Antibody Fv variants against a primate CUB domain-containing protein

The antibody covered a face of this primate CUB domain-containing protein made of β-strands and their adjoining loops, where aromatic side chains lay among charged ones. All structures and binding effects described here were predicted by computation, and none was measured.

Target sequence: MRLSRAFAWPLLCSIATTVKAPFATAPSDCGGHYTDEYGRIFNYAGPKTECVWIIELNPGEIVTVAIPDLKGFACGKEYVEVLDGPPGSESLDRICKAFSTFYYSSSNIITIKYSREPSHPPTFFEIYYFVDAWSTH

Starting Fv: VH: QVQLVQSGAEVKKPGASVKVSCKASGYTSNLKLIEWVRQAPRQGLEWMGEILLDYPAKRLNQKFKDRVTMTRDTSTSTVYMELSSLRSEDTAVYYCARNEFWVGLDYWGQGTLVTVSS VL: DIVMTQTPLSLSVTPGQPASISCRSSQSLLIANDVNFLYWYLHKPGQPPQLLIYEGSNRASGVPDRFSGSGSGTDFTLKISRVEAEDVGVYYCMQYLQYPVTFGGGTKVEIK

Predicted complex (target, then binder):
């Protein structure tokens, strides 16, 4: 449905789109900007203690975030936070436990934040996002 | 117990389309990710794409471009893979499989043989 | 695309002897804390593929302990400590780190 080239208006007039490279399978980067209608986000395992992933779909679309599990998370030392909008937006939740847990944005943007104490190693996670069923109606 | 039951074998002519169904049951999770994988005779396994059963999300292998379509019917817990503009090299057994996060494709359907011949 | 290369293409093994299968990826499959997005499957004649090893080294439920996976990053090995007649089939490695999902070309294991 949504194409990575949708942001290159006018395509034949050398439109400078906000280039949001589509990510197929999320690399192990500390943060990123995701525009595909469906994707996976993996936690960063390097030295940075704060990582921010921004999911930005087409205007009018709603983002669903699904967290299958936060197995092995150390509560009090690390957490995932889901923000309803760009960085700095209202928090939907700040969690260190999850099992088949879902969050829904109010707009086309949702932000995932991971934070850990410097002395605590990062714990692996896998988070899915996709266009919400109702927003594509 | 998870079960994936596929539709029966099909014989098609070049240029036609085929739609294979995969009915899922026994899931306990609300996140039901299903993979489609095929194997042509004397060839290896080839990933065709994946689809969520309960949500309008899918990822298709760009190798097939516009020839593959994946759809779902949540009322019957069934996903479909449709391949159009069939060619003789599309002759294969088509599998659906459950993607169990962190574990992989742990339950597979029985397979659907699609034969494309003139 | 991540290219998965398996060697050998085929193995003929005397029952009770070990077998070793190599899989090499064109990019690292390592994510964190020794999590590698590398999976091994056995495809027996007349059956759908069966998951053997997930995340590089973990045996799937019901898989005998004669099967073991090792390796990290780009180089992975599946070992069968004592090959039995029921182990005949084609073995595939698979990566699920990056779309499209890709498989190795397969290694056929048969009994001498």
């Amino acid at each position: 449905m949504r194409l990575s080239r949708a942001f290159a208006w006018p395509l034949l007039c050398s439109i400078a789109t906000t280039v949001k490279a589509p990510f197929a399978t999320a690399p192990s980067d500390c943060g990123g900007h995701y525009t595909d209608e469906y994707g996976r986000i993996f936690n960063y395992a390097g030295p940075k203690t704060e990582c921010v992933w921004i999911i930005e779909l087409n205007p009018g679309e709603i983002v669903t975030v699904a967290i299958p599990d936060l197995k092995g998370f150390a509560c009090g030392k690390e957490y995932v936070e889901v923000l309803d909008g760009p960085p700095g937006s209202e928090s939907l939740d700040r969690i260190c436990k999850a099992f088949s847990t879902f969050y829904y944005s109010s707009s086309n943007i949702i932000t995932i934040k991971y934070s850990r104490e410097p002395s605590h190693p990062p714990t692996f996670f896998e988070i899915y996002y996709f266009v919400d069923a109702w927003s594509t109606h | 117990q998870v079960q994936l039951v596929q539709s029966g074998a099909e014989v098609k002519k070049p240029g036609a389309s085929v739609k294979v169904s995969c009915k899922a049951s026994g899931y306990t999770s609300n996140l039901k990710l299903i993979e489609w994988v095929r194997q042509a005779p004397r060839q290896g396994l080839e990933w065709m794409g994946e689809i969520l059963l309960d949500y309008p999300a899918k990822r298709l292998n760009q190798k097939f471009k516009d020839r593959v379509t994946m759809t779902r019917d949540t009322s019957t817990s069934t996903v479909y893979m449709e391949l159009s503009s069939l060619r003789s090299e599309d002759t294969a057994v088509y599998y659906c499989a459950r993607n169990e996060f962190w574990v992989g494709l742990d339950y597979w359907g029985q397979g659907t043989l699609v034969t494309v011949s003139s | 695309d991540i290219v998965m290369t398996q060697t050998p293409l085929s193995l003929s093994v005397t029952p009770g002897q070990p077998a070793s299968i190599s899989c090499r990826s064109s990019q690292s499959l390592l994510i964190a804390n020794d999590v590698n997005f590398l999976y091994w499957y056995l495809h027996k004649p007349g059956q759908p593929p069966q998951l053997l090893i997930y995340e590089g080294s973990n045996r799937a439920s019901g898989v005998p302990d004669r099967f073991s996976g090792s390796g990290s990053g780009t180089d992975f090995t599946l070992k069968i400590s004592r090959v039995e007649a029921e182990d005949v089939g084609v073995y595939y490695c698979m990566q699920y780190l990056q779309y499209p999902v890709t498989f190795g070309g397969g290694t056929k294991v048969e009994i001498k």

Numbering is sequential along each chain, and residues without a heavy-chain or light-chain label belong to the target. Each mutant was made from and compared with the baseline, the best design up to that point, beginning with the starting Fv.

1. Heavy-chain F101G with light-chain L97D made predicted binding much weaker. Heavy-chain Phe101 in CDR-H3 had rested on Pro68 and Tyr128, while light-chain Leu97 in CDR-L3 had covered Phe42. The mutant could not be placed reliably on the target, plausibly because both loops lost nonpolar surface.

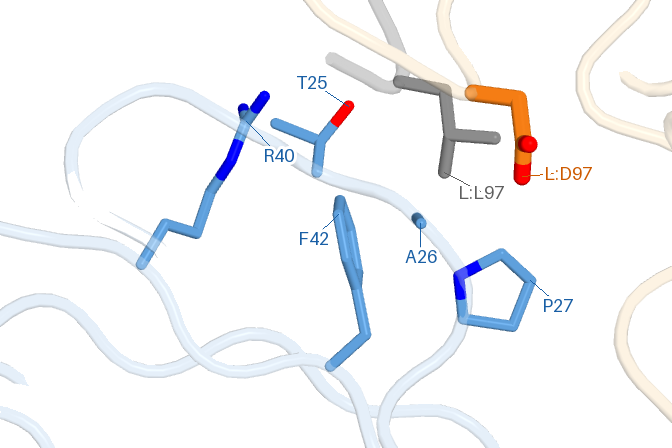
Light-chain L97D, with the old side chain in gray, the new one in orange and target residues including Thr25, Arg40 and Phe42 in blue. The close-ups each come from a single predicted structure, whose polar contacts are dashed; the text follows the consensus of the predictions, so the two can differ.

2. The predicted effect of heavy-chain L31V and L33R, both in CDR-H1, was strongly negative. Heavy-chain Leu31 had sat against Ala66, Phe102 and Phe130, and heavy-chain Leu33 had grazed Tyr38 and Tyr128. No dependable complex emerged. A shortened side chain and a new charge may both have suited this nonpolar patch poorly.

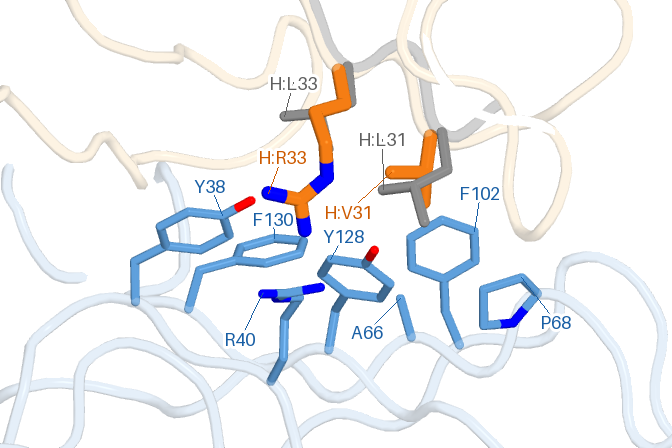
Heavy-chain L31V and L33R laid onto the earlier pose, with target Tyr38, Phe102, Tyr128 and Phe130.

3. Heavy-chain E50S and Y55F, in CDR-H2, gave far weaker predicted binding. The glutamate had hydrogen-bonded to Tyr38, and the tyrosine had leaned on Phe102 and Phe130. Serine was probably too short to keep that bond, but the mutant's binding mode was too uncertain to tell.

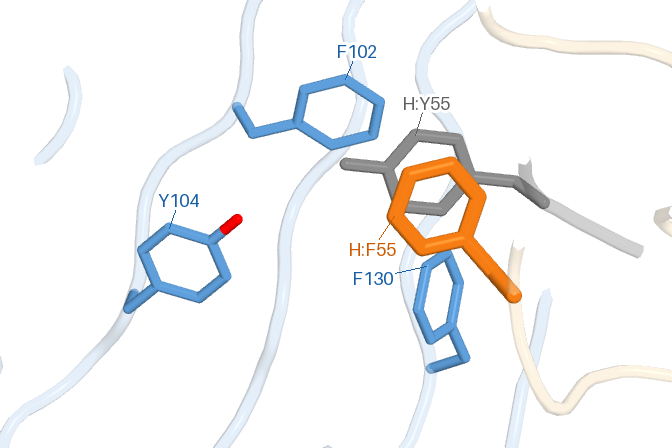
Heavy-chain Y55F with target Phe102, Tyr104 and Phe130.

4. With heavy-chain Y55L and light-chain Y96W, predicted binding was much weaker. The first mutation removed a ring from beside Phe102 and Phe130. The second enlarged a CDR-L3 residue that had lain against Arg40 and bonded to it through the backbone. The new contacts could not be established.

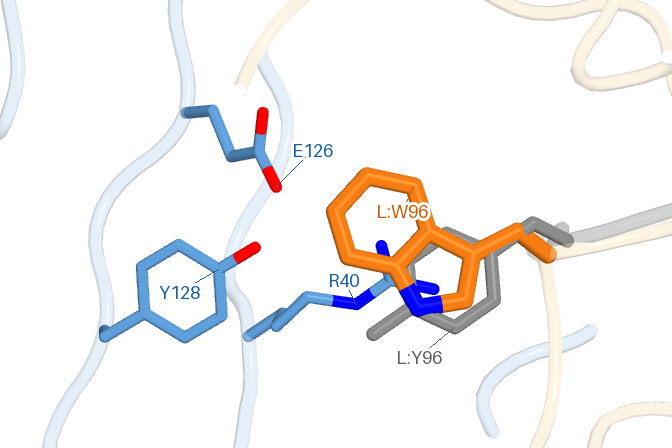
Light-chain Y96W with target Arg40, Glu126 and Tyr128.

5. Heavy-chain L31V and W102V had a large negative predicted effect. The leucine had touched Ala66, Phe102 and Phe130, and the CDR-H3 tryptophan had reached Lys71 and Phe124. Valines may have left both patches underfilled, although there was no trustworthy structure to confirm this.

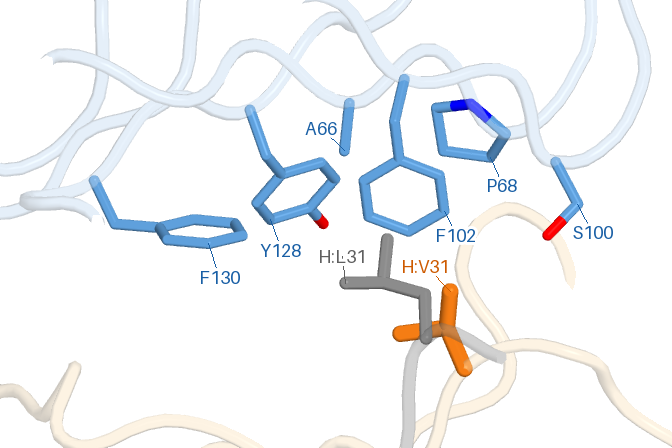
Heavy-chain L31V laid onto the earlier pose, with target Ala66, Phe102 and Phe130.

6. Predicted binding was weaker with heavy-chain K58Y and light-chain Y99N. The CDR-H2 lysine had only brushed Tyr38, whereas the CDR-L3 tyrosine had contacted Thr25 and hydrogen-bonded to Arg40. Losing that tyrosine seemed the likelier cause, but the mutant's placement was uncertain.

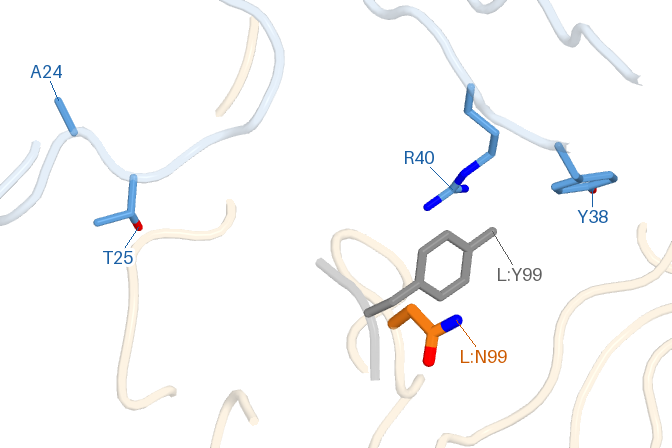
Light-chain Y99N with target Thr25, Tyr38 and Arg40.

7. Heavy-chain W102Y with light-chain I31V made predicted binding stronger, and this mutant became the baseline. Where tryptophan had offered only packing, heavy-chain Tyr102 hydrogen-bonded to the backbone of Asp69 and Glu126 while lying against Phe124 and Phe125. The Fv shifted, and light-chain Val31 in CDR-L1 touched Pro27 as well as Phe124. A ring tipped with a hydroxyl appeared to suit this mix of aromatic surface and free backbone groups, though neither mutation was tested alone.

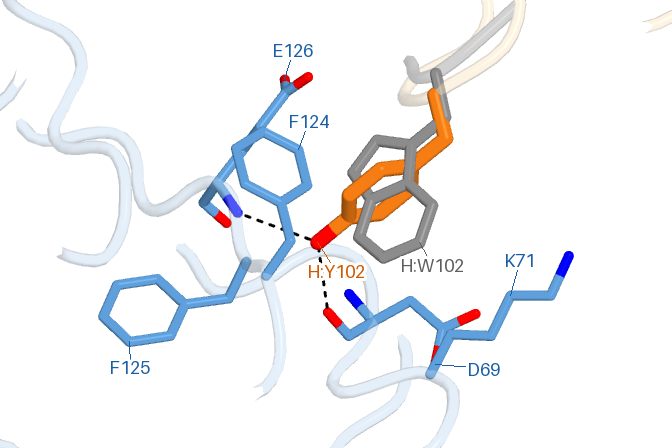
Heavy-chain W102Y with target Asp69, Phe124, Phe125 and Glu126.

8. Heavy-chain N30D and F101I left predicted binding about the same and were not kept. The CDR-H1 aspartate still touched Phe102, and isoleucine retained Pro68 and Tyr128 while adding Glu126. Heavy-chain Leu31 gained Tyr128, but heavy-chain Ser29 lost a hydrogen bond to Ser100. An aliphatic side chain seemed able to stand in for the ring.

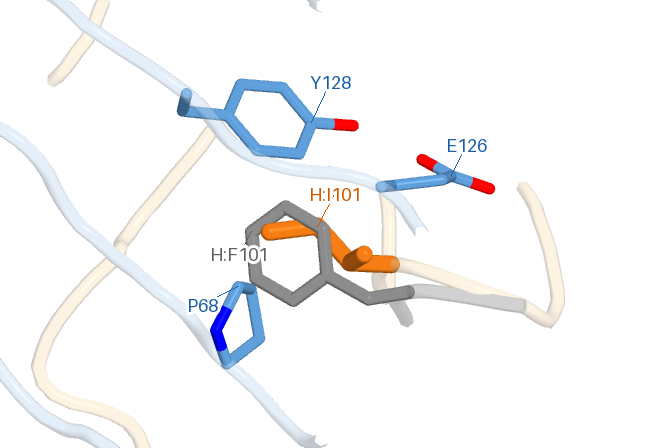
Heavy-chain F101I with target Pro68, Glu126 and Tyr128.

9. For heavy-chain R59Q with light-chain L30Q and Y99D, the predicted effect was negative. Heavy-chain Gln59 in CDR-H2 stayed against Tyr38 but lacked the arginine's salt bridge to Asp36 and hydrogen bond to the Tyr38 backbone. Light-chain Gln30 let go of Thr25. Light-chain Asp99 lost the tyrosine's hold on Arg40, suggesting that opposite charge was no substitute for reach and packing.

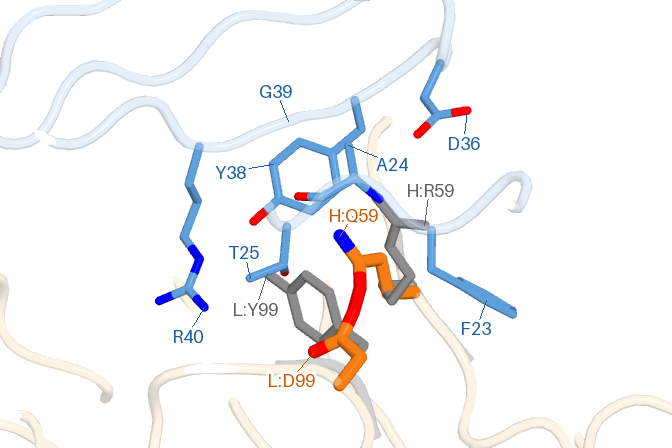
Heavy-chain R59Q and light-chain Y99D with target Thr25, Asp36, Tyr38 and Arg40.

10. Heavy-chain L52S with light-chain A32P and Y96F weakened predicted binding. Serine gave up the leucine's contact with Phe130, and phenylalanine kept the backbone bond to Arg40 but not the packing. In the shifted complex, the CDR-L1 proline extended beyond Phe124 to Tyr44, Ala45, Pro122 and Thr123. This wider loop contact apparently did not make up for the losses on the strands.

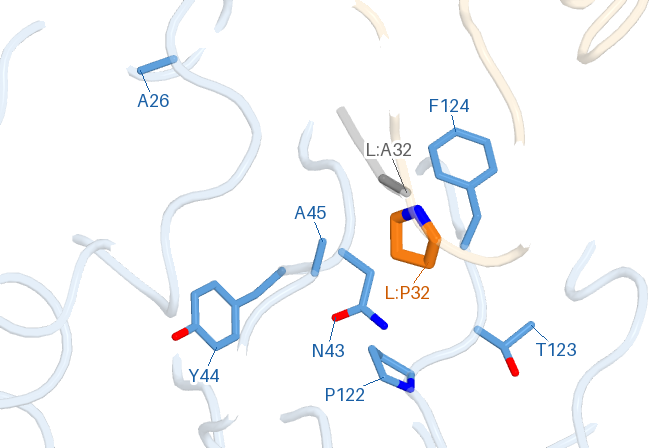
Light-chain A32P with target Tyr44, Ala45, Pro122, Thr123 and Phe124.

11. Heavy-chain S29Q and L31W had a negative predicted effect. Glutamine preserved the hydrogen bond to Ser100. Tryptophan kept Ala66 and Phe130 but traded Phe102 for Tyr128, and neighbouring heavy-chain Asn30 also lost Phe102. The bulky ring may have lifted CDR-H1 off that target residue.

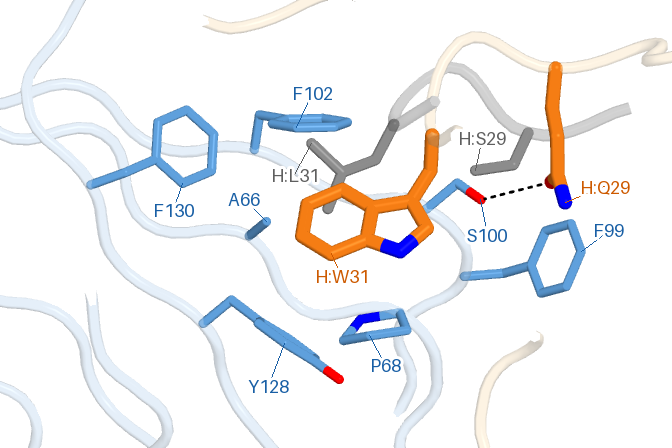
Heavy-chain L31W and S29Q with target Ser100, Phe102, Tyr128 and Phe130.

12. Predicted binding became weaker with heavy-chain Y102N and light-chain V31I. Asparagine only skimmed Asp69, Phe124 and Glu126, without the tyrosine's hydrogen bonds. The Fv moved, the restored isoleucine met Phe42 and Phe124, and light-chain Asn33 bonded to the Pro122 backbone. These contacts probably could not compensate for the missing tyrosine.

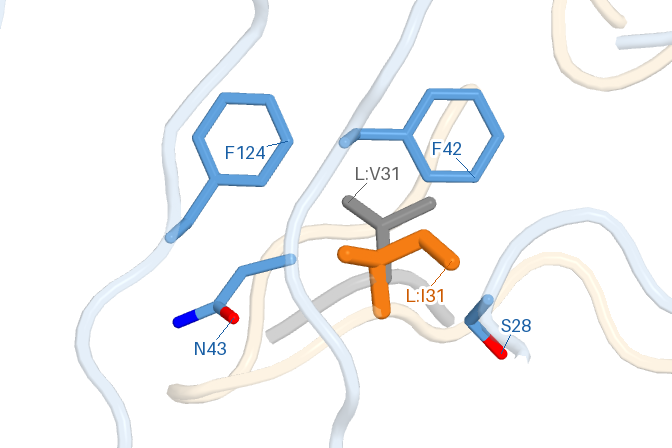
Light-chain V31I, with the old binder laid onto the new pose, beside target Phe42, Asn43 and Phe124.

13. Heavy-chain L31H and Y102S produced a strongly negative predicted effect. Histidine put a polar ring where leucine had met Ala66, Phe102 and Phe130. Serine kept a hydroxyl but presumably could not carry it as far as the backbone of Asp69 and Glu126. No reliable arrangement of the complex was found.

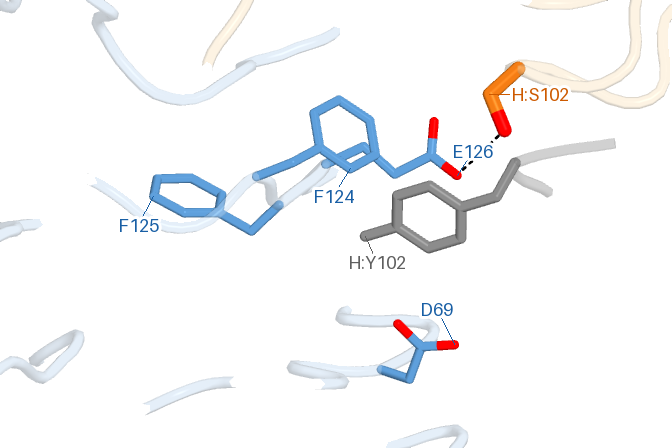
Heavy-chain Y102S with target Asp69, Phe124, Phe125 and Glu126.

14. Combining heavy-chain F101W with light-chain Y99D gave weaker predicted binding. Tryptophan contacted Pro68 and Tyr128 as phenylalanine had, while aspartate again failed to engage Arg40. The Fv shifted, and heavy-chain Arg59 lost its bonds to Asp36 and the Tyr38 backbone, so part of the cost may have arisen away from the mutated positions.

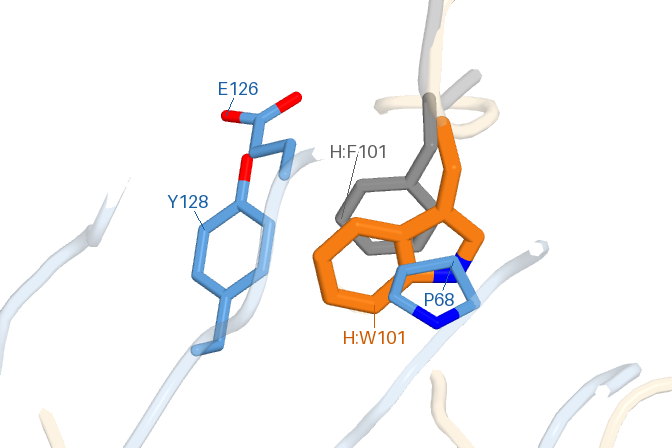
Heavy-chain F101W with target Pro68, Glu126 and Tyr128.

15. The predicted effect of heavy-chain R59S with light-chain S28D and F37L was positive, and all three entered the baseline. Serine stayed against Tyr38 but gave up the arginine's salt bridge and hydrogen bond. In CDR-L1, the aspartate made no lasting contact, and leucine kept Phe42 and Phe124 while releasing Glu126. As the Fv resettled, heavy-chain Leu33 met Tyr128 and the backbone of heavy-chain Tyr102 bonded to Glu126. Smaller side chains may have allowed a closer fit, but no single mutation could be credited.

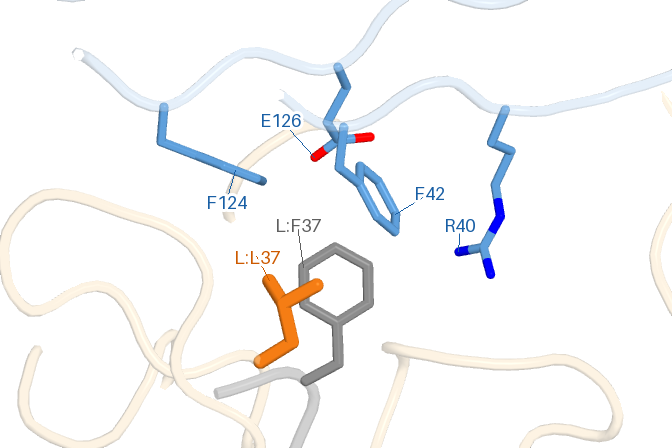
Light-chain F37L with target Arg40, Phe42, Phe124 and Glu126.

16. Heavy-chain L52I and light-chain E55I had a roughly neutral predicted effect, so the baseline stayed. Heavy-chain Ile52 retained Phe130 and added Tyr38, while light-chain Ile55 in CDR-L2 lost a faint contact with Phe124. Light-chain Tyr96 gained a hydrogen bond to Arg40, but heavy-chain Tyr102 lost packing on Phe125 and Glu126 and its bond to the Glu126 backbone. Gains and losses may have cancelled.

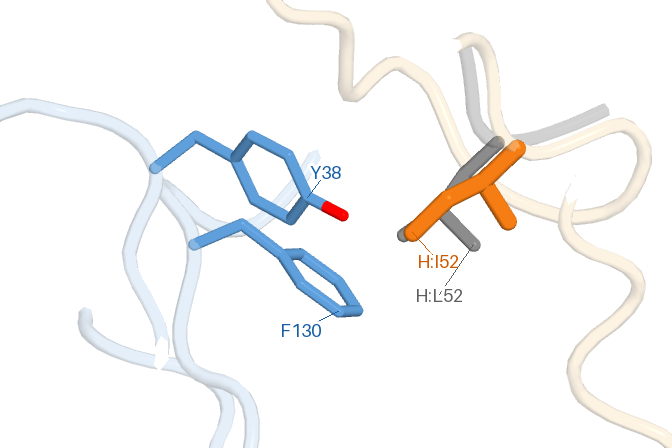
Heavy-chain L52I with target Tyr38 and Phe130.

17. Heavy-chain S59R and F101V gave stronger predicted binding and were both kept. Arginine recovered the salt bridge to Asp36 and the hydrogen bond to the Tyr38 backbone. Valine, like isoleucine earlier, covered Pro68, Glu126 and Tyr128. Heavy-chain Leu31 gained Tyr128, although the backbone of heavy-chain Tyr102 lost its bond to Glu126. The restored polar contacts were a plausible source of the gain, but their share could not be separated from the valine's.

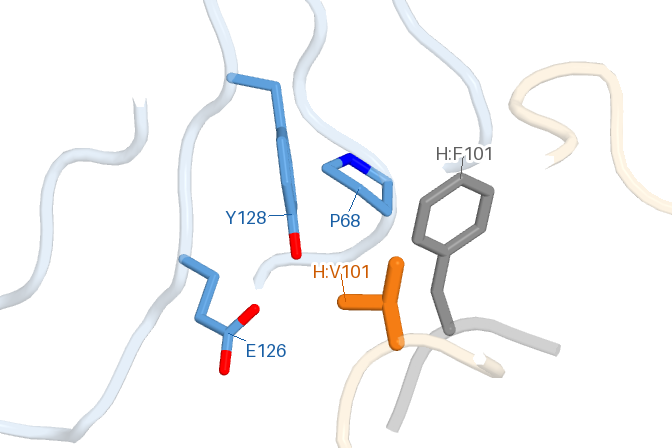
Heavy-chain F101V with target Pro68, Glu126 and Tyr128.

Mutant 17 was the best design overall, with a confidently modelled interface and much stronger predicted binding than the starting Fv. It carried heavy-chain F101V and W102Y and light-chain S28D, I31V and F37L.

Final Fv: VH: QVQLVQSGAEVKKPGASVKVSCKASGYTSNLKLIEWVRQAPRQGLEWMGEILLDYPAKRLNQKFKDRVTMTRDTSTSTVYMELSSLRSEDTAVYYCARNEVYVGLDYWGQGTLVTVSS VL: DIVMTQTPLSLSVTPGQPASISCRSSQDLLVANDVNLLYWYLHKPGQPPQLLIYEGSNRASGVPDRFSGSGSGTDFTLKISRVEAEDVGVYYCMQYLQYPVTFGGGTKVEIK

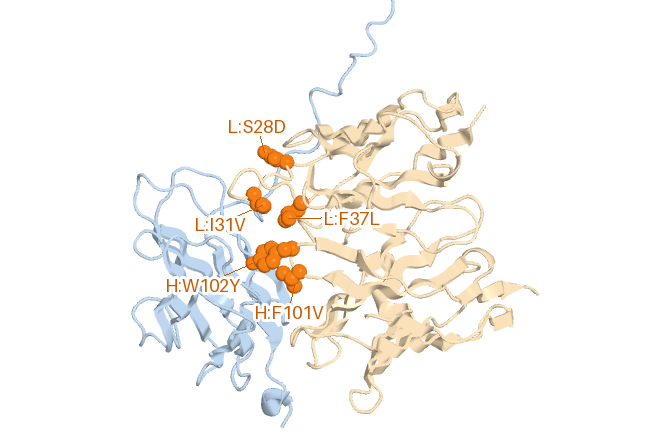
The whole final complex, with the target in pale blue, the binder in pale orange and side chains that differ from the start as orange spheres.

Against this target, the predictions favored nonpolar cover of the aromatic face, anchored by well-placed polar bonds. Since mutations always came in groups, the preferences at single positions are inferences. Heavy-chain Leu31, Tyr55 and a leucine or isoleucine at 52 suited the patch around Ala66, Phe102, Tyr128 and Phe130. Heavy-chain position 101 accepted valine, isoleucine or phenylalanine over Pro68, and the modest aliphatic side chains of light-chain Val31, Leu37 and Leu97 suited the area around Phe42 and Phe124.

The favored anchors were heavy-chain Tyr102 at the backbone of Asp69 and Glu126, heavy-chain Glu50 at Tyr38, and light-chain Tyr96 and Tyr99 at Arg40. Heavy-chain Arg59 at Asp36 appeared useful but dispensable. The predictions disfavored mutants that replaced the anchoring tyrosines with short polar residues, changed the size or polarity of heavy-chain Leu31, or put charge or glycine into the nonpolar contacts.